The target was a DUF4843 domain-containing protein from Flavobacterium. Its site consisted mainly of β-strands and adjoining loops, with a mix of polar and hydrophobic side chains.

Target sequence: MKKIVYLLIVSITLYSCTDDVSFNSPSFQGVKDGQVWRASDARVIVNKNGAYTIEAYTQFEVVKFEISSGAVGTRIFGVSNANKVSYQTTIDGTTQSFSTGIGAGSGELKITESPAVSGKLSGTFKFIVVNSNGDKSGFTNGVIYSIPIK

Starting minibinder, 92 residues: GKIILNIAFKKDPDDGSISASLAVWRYAPGDFNGDTEVYTVDTVDDLIDEVKDLPGISDARKDRIIAKIKLVEEVMVDNPDIDSEFLRFNIN

Predicted starting complex, target first:
């Protein structure tokens, strides 16, 4: 009863503002090509070689980071194979794939909470990924908050 | 330029204390990617102090942001089942 009343009060108060509000734990979100993009699920995987994979999903999309370590700090995309990001989408059974690579795309993942220390990953990201045709897609305002290791 | 604030709140499951992460995104005109600074704070009071010190945001807007931060804290304190919350502010 009190929980419902508080939710109604918060909702009414926030409707008079242009700001976005979320009442669920955000784990992975950003702005893709000018539109808010929120993952429905995300996970962190520790690979056998000690590298980390971060995957985030919507119904038809996957964002995947492949990084050499989980330490706090910034990873740069588009310069080496040690750090990569990809975006894949499936439309009517047709898969489109975009990625970074050596001399292709750009961006960063800034880790602020290390999964090697706490078992959870937090950070910020922005990137531009390219496909084989040279088309580009970009994410900005990326936020990762407390995604646990699988 | 445009400023976007992302604020994530987390409640400690053992003692109920609330910590936060404030990400400040600043976009130069024509800059799609922007730049970000992240502040991790152990208390809501420290979060409010960080917001007060942010350049490029009017005092009136800061007051509204702080009011919403306090409201989120109150909701999280009063509702044991709420472990986290998230605020996003678009500042031009």
């Amino acid at each position: 009863m009190k929980k419902i009343v508080y939710l109604l009060i918060v909702s009414i108060t926030l409707y008079s503002c242009t700001d976005d509000v979320s009442f669920n734990s955000p784990s992975f979100q950003g702005v893709k090509d000018g539109q808010v993009w929120r993952a429905s699920d995300a996970r962190v995987i520790v690979n056998k070689n000690g590298a980390y994979t971060i995957e985030a999903y919507t119904q038809f999309e996957v964002v995947k980071f492949e990084i050499s370590s989980g330490a706090v700090g910034t990873r740069i995309f588009g310069v080496s194979n040690a750090n990569k990001v990809s975006y894949q989408t499936t439309i009517d059974g047709t898969t489109q794939s975009f990625s970074t690579g050596i001399g292709a795309g750009s961006g960063e993942l800034k880790i602020t909470e290390s999964p090697a220390v706490s078992g959870k990953l937090s950070g910020t990201f922005k990137f531009i990924v390219v496909n084989s045709n040279g088309d580009k897609s970009g994410f900005t305002n990326g936020v990762i908050y407390s995604i646990p290791i699988k | 330029g445009k400023i976007i604030l992302n604020i994530a709140f987390k409640k400690d499951p053992d003692d109920g204390s609330i910590s936060a992460s404030l990400a400040v995104w600043r976009y130069a005109p024509g800059d799609f990617n922007g730049d970000t600074e992240v502040y991790t704070v152990d208390t809501v009071d420290d979060l409010i102090d960080e917001v007060k010190d942010l350049p490029g945001i009017s005092d009136a807007r800061k007051d509204r942001i702080i009011a919403k931060i306090k409201l989120v804290e109150e909701v999280m304190v009063d509702n044991p089942d709420i472990d986290s919350e998230f605020l996003r502010f678009n500042i031009n």

Nothing was measured: all structures and outcomes described here were computed. Each round made one or two substitutions in the running best.

## Round 1: S21M

With S21M, the binder's predicted association with the target improved. On binder strand 2, serine had only grazed target Y145. Methionine reached lightly toward target T112, S122, G123, V143 and I144, so its longer, nonpolar side chain probably covered this surface better. Binder S84 also gained a backbone hydrogen bond with target N24. S21M was carried forward.

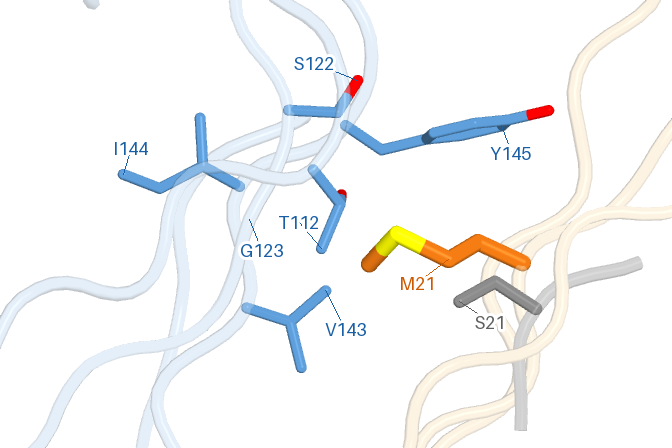
S21M near target T112, V143 and Y145, with the old side chain gray, the new one orange and target residues blue. Only one of the repeated predictions is pictured each time, with dashes for its possible hydrogen bonds; the text goes by what most predictions agree on, which may be fewer bonds.

## Round 2: T40M/D78E

The T40M/D78E variant's affinity was estimated to be higher than that of the running best. On binder strand 3, T40 had made no lasting contact, whereas M40 rested against target T112, S122 and Y145. Position 78, on binder helix 2, stayed out of steady contact. Methionine's reach was the likelier cause, although the substitutions were not separated. Both were kept.

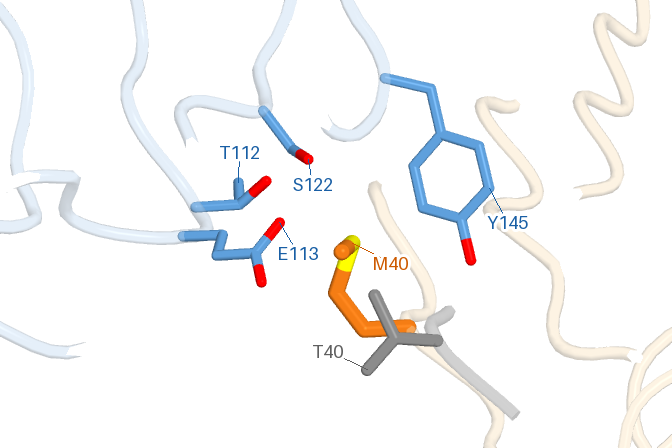
T40M beside target T112, E113, S122 and Y145.

## Round 3: M40P/F86T

Adding M40P/F86T was expected to make binding much weaker. Proline lost all of methionine's packing and, lacking a backbone NH, is generally ill suited to a strand. On binder strand 4, T86 kept the backbone bond to target S22 but lost phenylalanine's contacts with target Q29 and V143. Either loss could have mattered, and the pair was dropped.

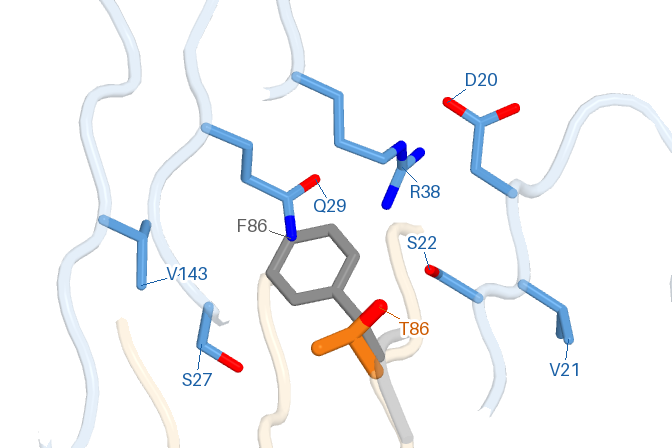
F86T beside target S22, Q29 and V143.

## Round 4: F86L

Assessed for binding to the target, the F86L variant was modelled to bind less strongly than the running best. Leucine still met target Q29, but lost the packing against target V143 and the backbone bond to target S22. Hydrophobicity alone apparently could not replace the flat ring, so F86 stayed.

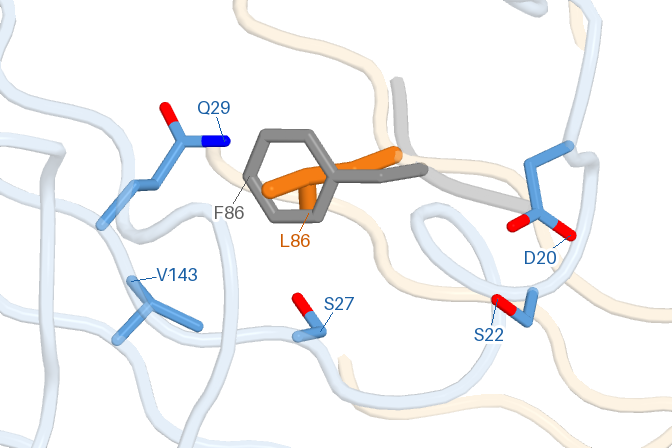
F86L with target S22, Q29 and V143.

## Round 5: V72G/R88E

In the computational screen, V72G/R88E was predicted to weaken binding. On binder strand 4, R88 had lain against target D20 and hydrogen-bonded to target N141. Glutamate kept only the backbone bond to D20 and brought a negative charge near that acidic residue. Binder V72 had no steady target contact at this stage, but glycine may have destabilized helix 2. Neither was kept.

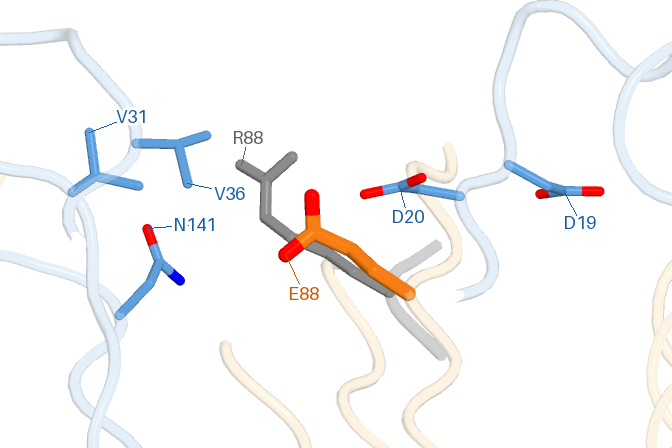
R88E near target D19, D20 and N141.

## Round 6: E78R

With E78R, the modelled association seemed to hold. Glutamate on binder helix 2 had no regular target partner, and arginine only brushed target Y6, which may explain why reversing the charge mattered so little. The running best retained E78.

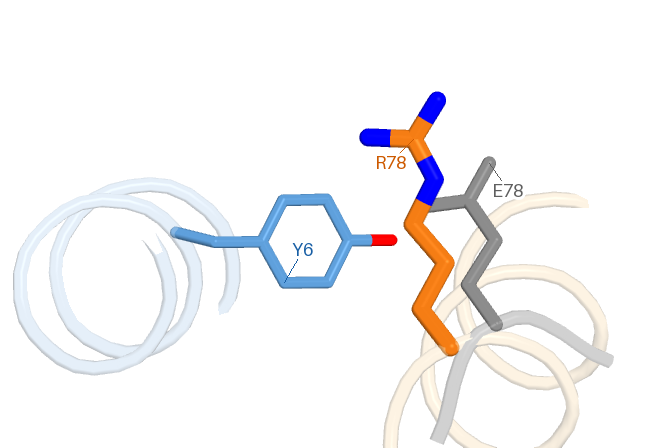
E78R near target Y6.

## Round 7: M40R/D83L

The M40R/D83L variant's affinity was estimated to be far lower than that of the running best. Arginine hydrogen-bonded to the backbone of target T112 and touched target E113, but gave up methionine's packing on target T112, S122 and Y145. Binder loop position 83 kept its backbone bond to target N24, while binder N6 and R88 lost their hydrogen bonds to target N141. The lost packing plausibly contributed, and both substitutions were discarded.

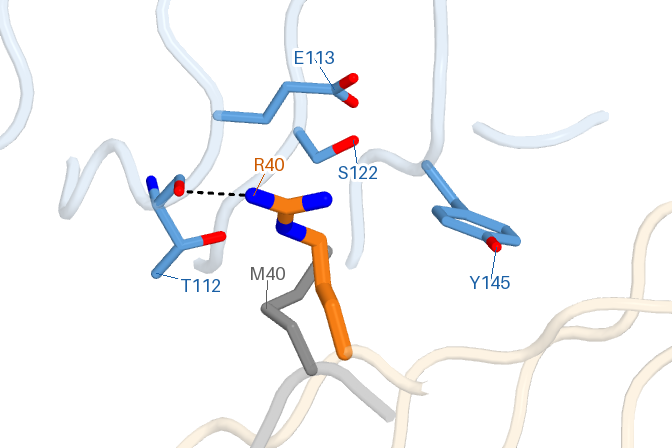
M40R among target T112, E113, S122 and Y145.

## Round 8: N6L/F86W

Adding N6L/F86W was expected to weaken binding greatly. On binder strand 1, leucine touched target Q29 and V143 but could not make asparagine's hydrogen bond to target N141. Tryptophan contacted target S22 and Q29, yet lost target V143 and the backbone bond to S22. Binder W25 also came away from target T124, K126 and G142, suggesting that the added bulk disturbed the fit. The pair was set aside.

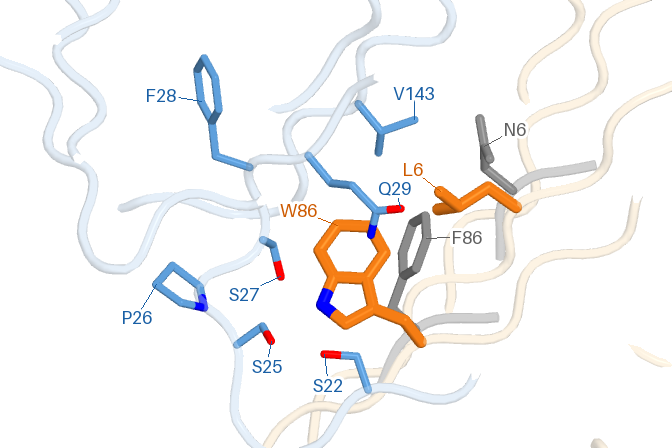
N6L and F86W with target S22, Q29 and V143.

## Round 9: F86Y/F89R

The F86Y/F89R variant was computed to bind the target less strongly than the running best. Tyrosine kept none of phenylalanine's contacts with target S22, Q29 and V143, and position 89, also on binder strand 4, lost its faint contact with target D19. The whole binder shifted, so the outcome could not be pinned on tyrosine's hydroxyl. Both phenylalanines stayed.

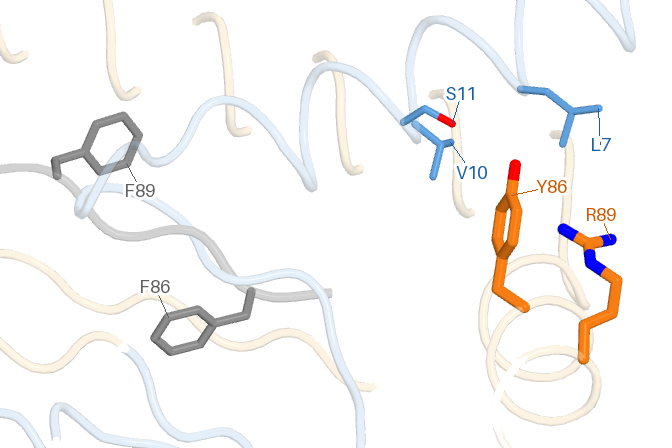
F86Y and F89R, with the old binder laid onto the new pose and target L7, V10 and S11 drawn.

## Round 10: N33D/D35N

N33D/D35N was predicted to leave binding about unchanged. In the binder loop before strand 3, D33 still lay against target K126 and added a backbone hydrogen bond to target T140. Binder position 35, on strand 3, only skimmed that lysine before and after. The swap kept a negative charge near it, perhaps explaining the similar result, and was not adopted.

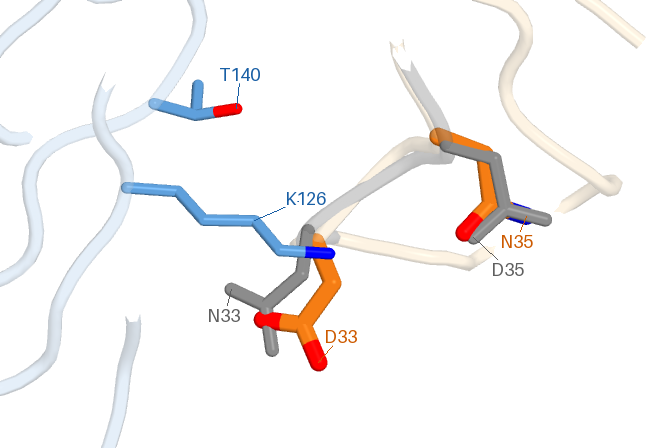
N33D and D35N near target K126 and T140.

## Round 11: F9L/M40R

With F9L/M40R, the predicted association deteriorated. Position 9, on binder strand 1, remained in marginal contact with target Y145. R40 packed against target T112 and formed a salt bridge with target E113, but again left target S122 and Y145. The charge pair apparently did not repay the lost packing, though F9L may have shared the cost. Neither was carried forward.

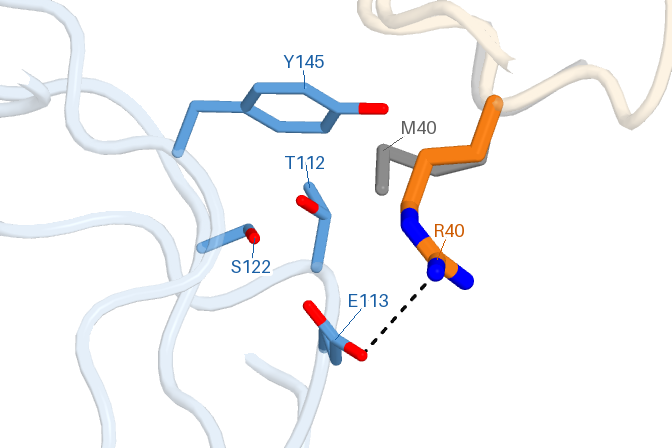
M40R with target T112, E113, S122 and Y145.

## Round 12: G34W

The G34W variant's affinity was estimated to be close to that of the running best. This binder loop position bonded to target K126 through its backbone, and the indole added no contact. Binder F32 gained contacts with target K126 and F127, possibly offsetting hydrogen bonds lost by binder N6 and Y27. G34 remained.

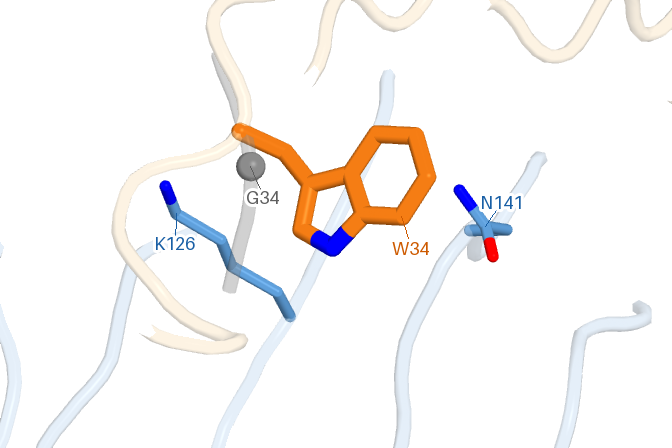
G34W near target K126 and N141.

## Round 13: N33L/E85G

Adding N33L/E85G was expected to make binding much tighter. Binder N33 had packed only against target K126, whereas leucine also reached target F127 and I128 and made a backbone bond to target T140. Binder F32 gained contact with target I128, and binder D35 formed a salt bridge with target K126.

On binder strand 4, glycine reduced glutamate's packing against target F23 to a light touch. Since D33 had made the same T140 bond without evident benefit, leucine's hydrophobic packing was a plausible explanation, but removing E85 may also have helped. Both substitutions were kept.

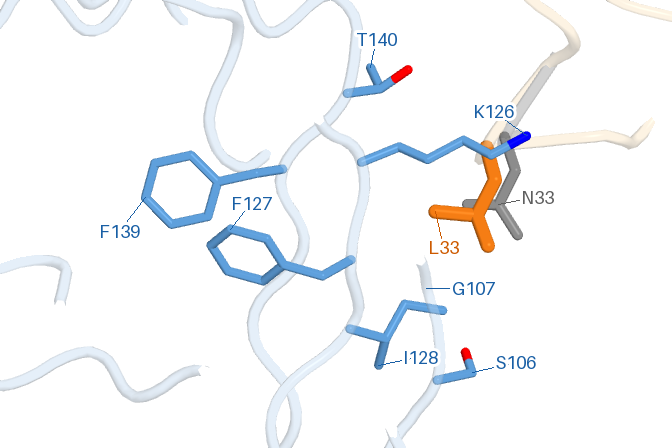
N33L beside target K126, F127, I128 and T140.

## Round 14: M21Y

The M21Y variant was modelled to bind less strongly than the running best. Binder M21 by now packed against target G123, V143 and Y145. Tyrosine kept these contacts and added others, including hydrogen bonds to target T112 and the G123 backbone. However, binder M40 lost target Y145, and binder R88 lost a backbone bond to target D19. The rigid ring may have crowded M40, and M21 was retained.

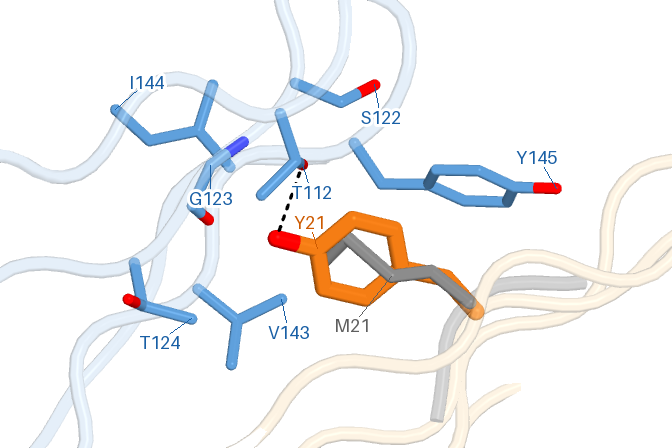
M21Y among target T112, G123, V143 and Y145.

## Round 15: F32L/D83N

In the screen, F32L/D83N was predicted to leave binding essentially unchanged. Binder loop residue F32 had contacted target I128, G138, F139 and T140, while leucine merely grazed T140. Binder N83 preserved the backbone bond to target N24. The contacts did not explain why losing so much packing was tolerated. The pair was not adopted.

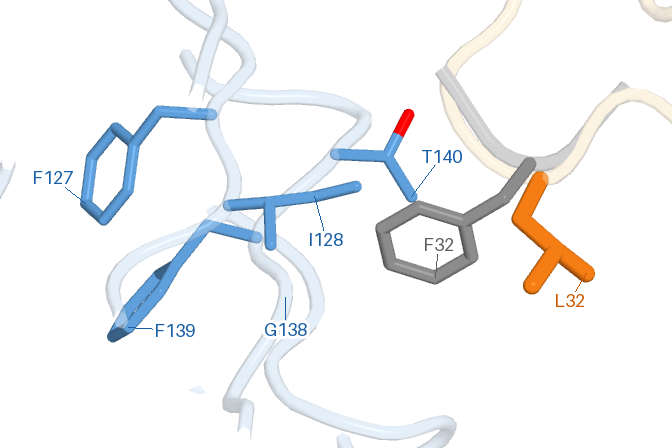
F32L near target I128, G138, F139 and T140.

## What the predictions favored

The best design overall came from round 13. It carried S21M/N33L/T40M/D78E/E85G and was predicted to bind far more strongly than the start, with a confidently modelled interface.

Final sequence: GKIILNIAFKKDPDDGSISAMLAVWRYAPGDFLGDTEVYMVDTVDDLIDEVKDLPGISDARKDRIIAKIKLVEEVMVENPDIDSGFLRFNIN

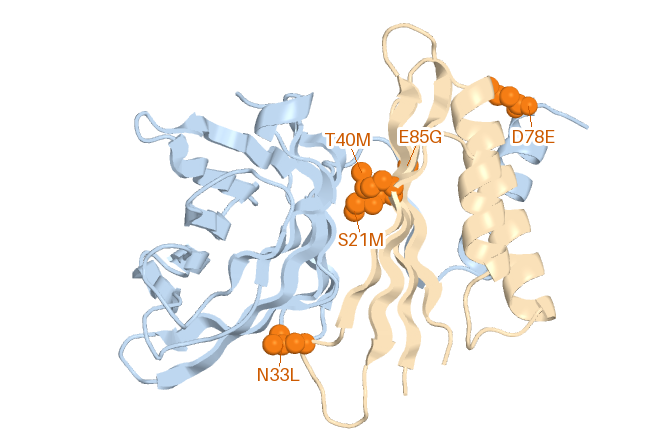
The final complex, with the target pale blue, the binder pale orange and side chains that differ from the start as orange spheres.

The predictions favored flexible, nonpolar side chains against the target's strands: binder M21 over target G123, V143 and Y145, and binder M40 against target T112 and Y145. They also favored binder L33 beside target K126, F127 and I128, tested only together with G85. At binder position 86, phenylalanine beside target Q29 outranked every variant carrying a replacement.

Polar contacts surrounded this packing, with binder N6 and R88 hydrogen-bonded to target N141 and binder strand 4 paired with the target backbone between D19 and N24. Binder W25 covered target T124 and K126, and binder helix 2 met target L14 and F23, although these contacts were little tested. Binder positions 32, 34, 35 and 78 tolerated the substitutions tried.

The predictions argued against tyrosine at binder position 21 and leucine at 86. With less certainty, because the substitutions came in pairs, they also disfavored proline or arginine at 40, threonine, tyrosine or tryptophan at 86, leucine at 6, and glutamate at 88 combined with glycine at 72. New hydrogen bonds or salt bridges were generally a poor trade when binder M40's packing against target Y145 was lost.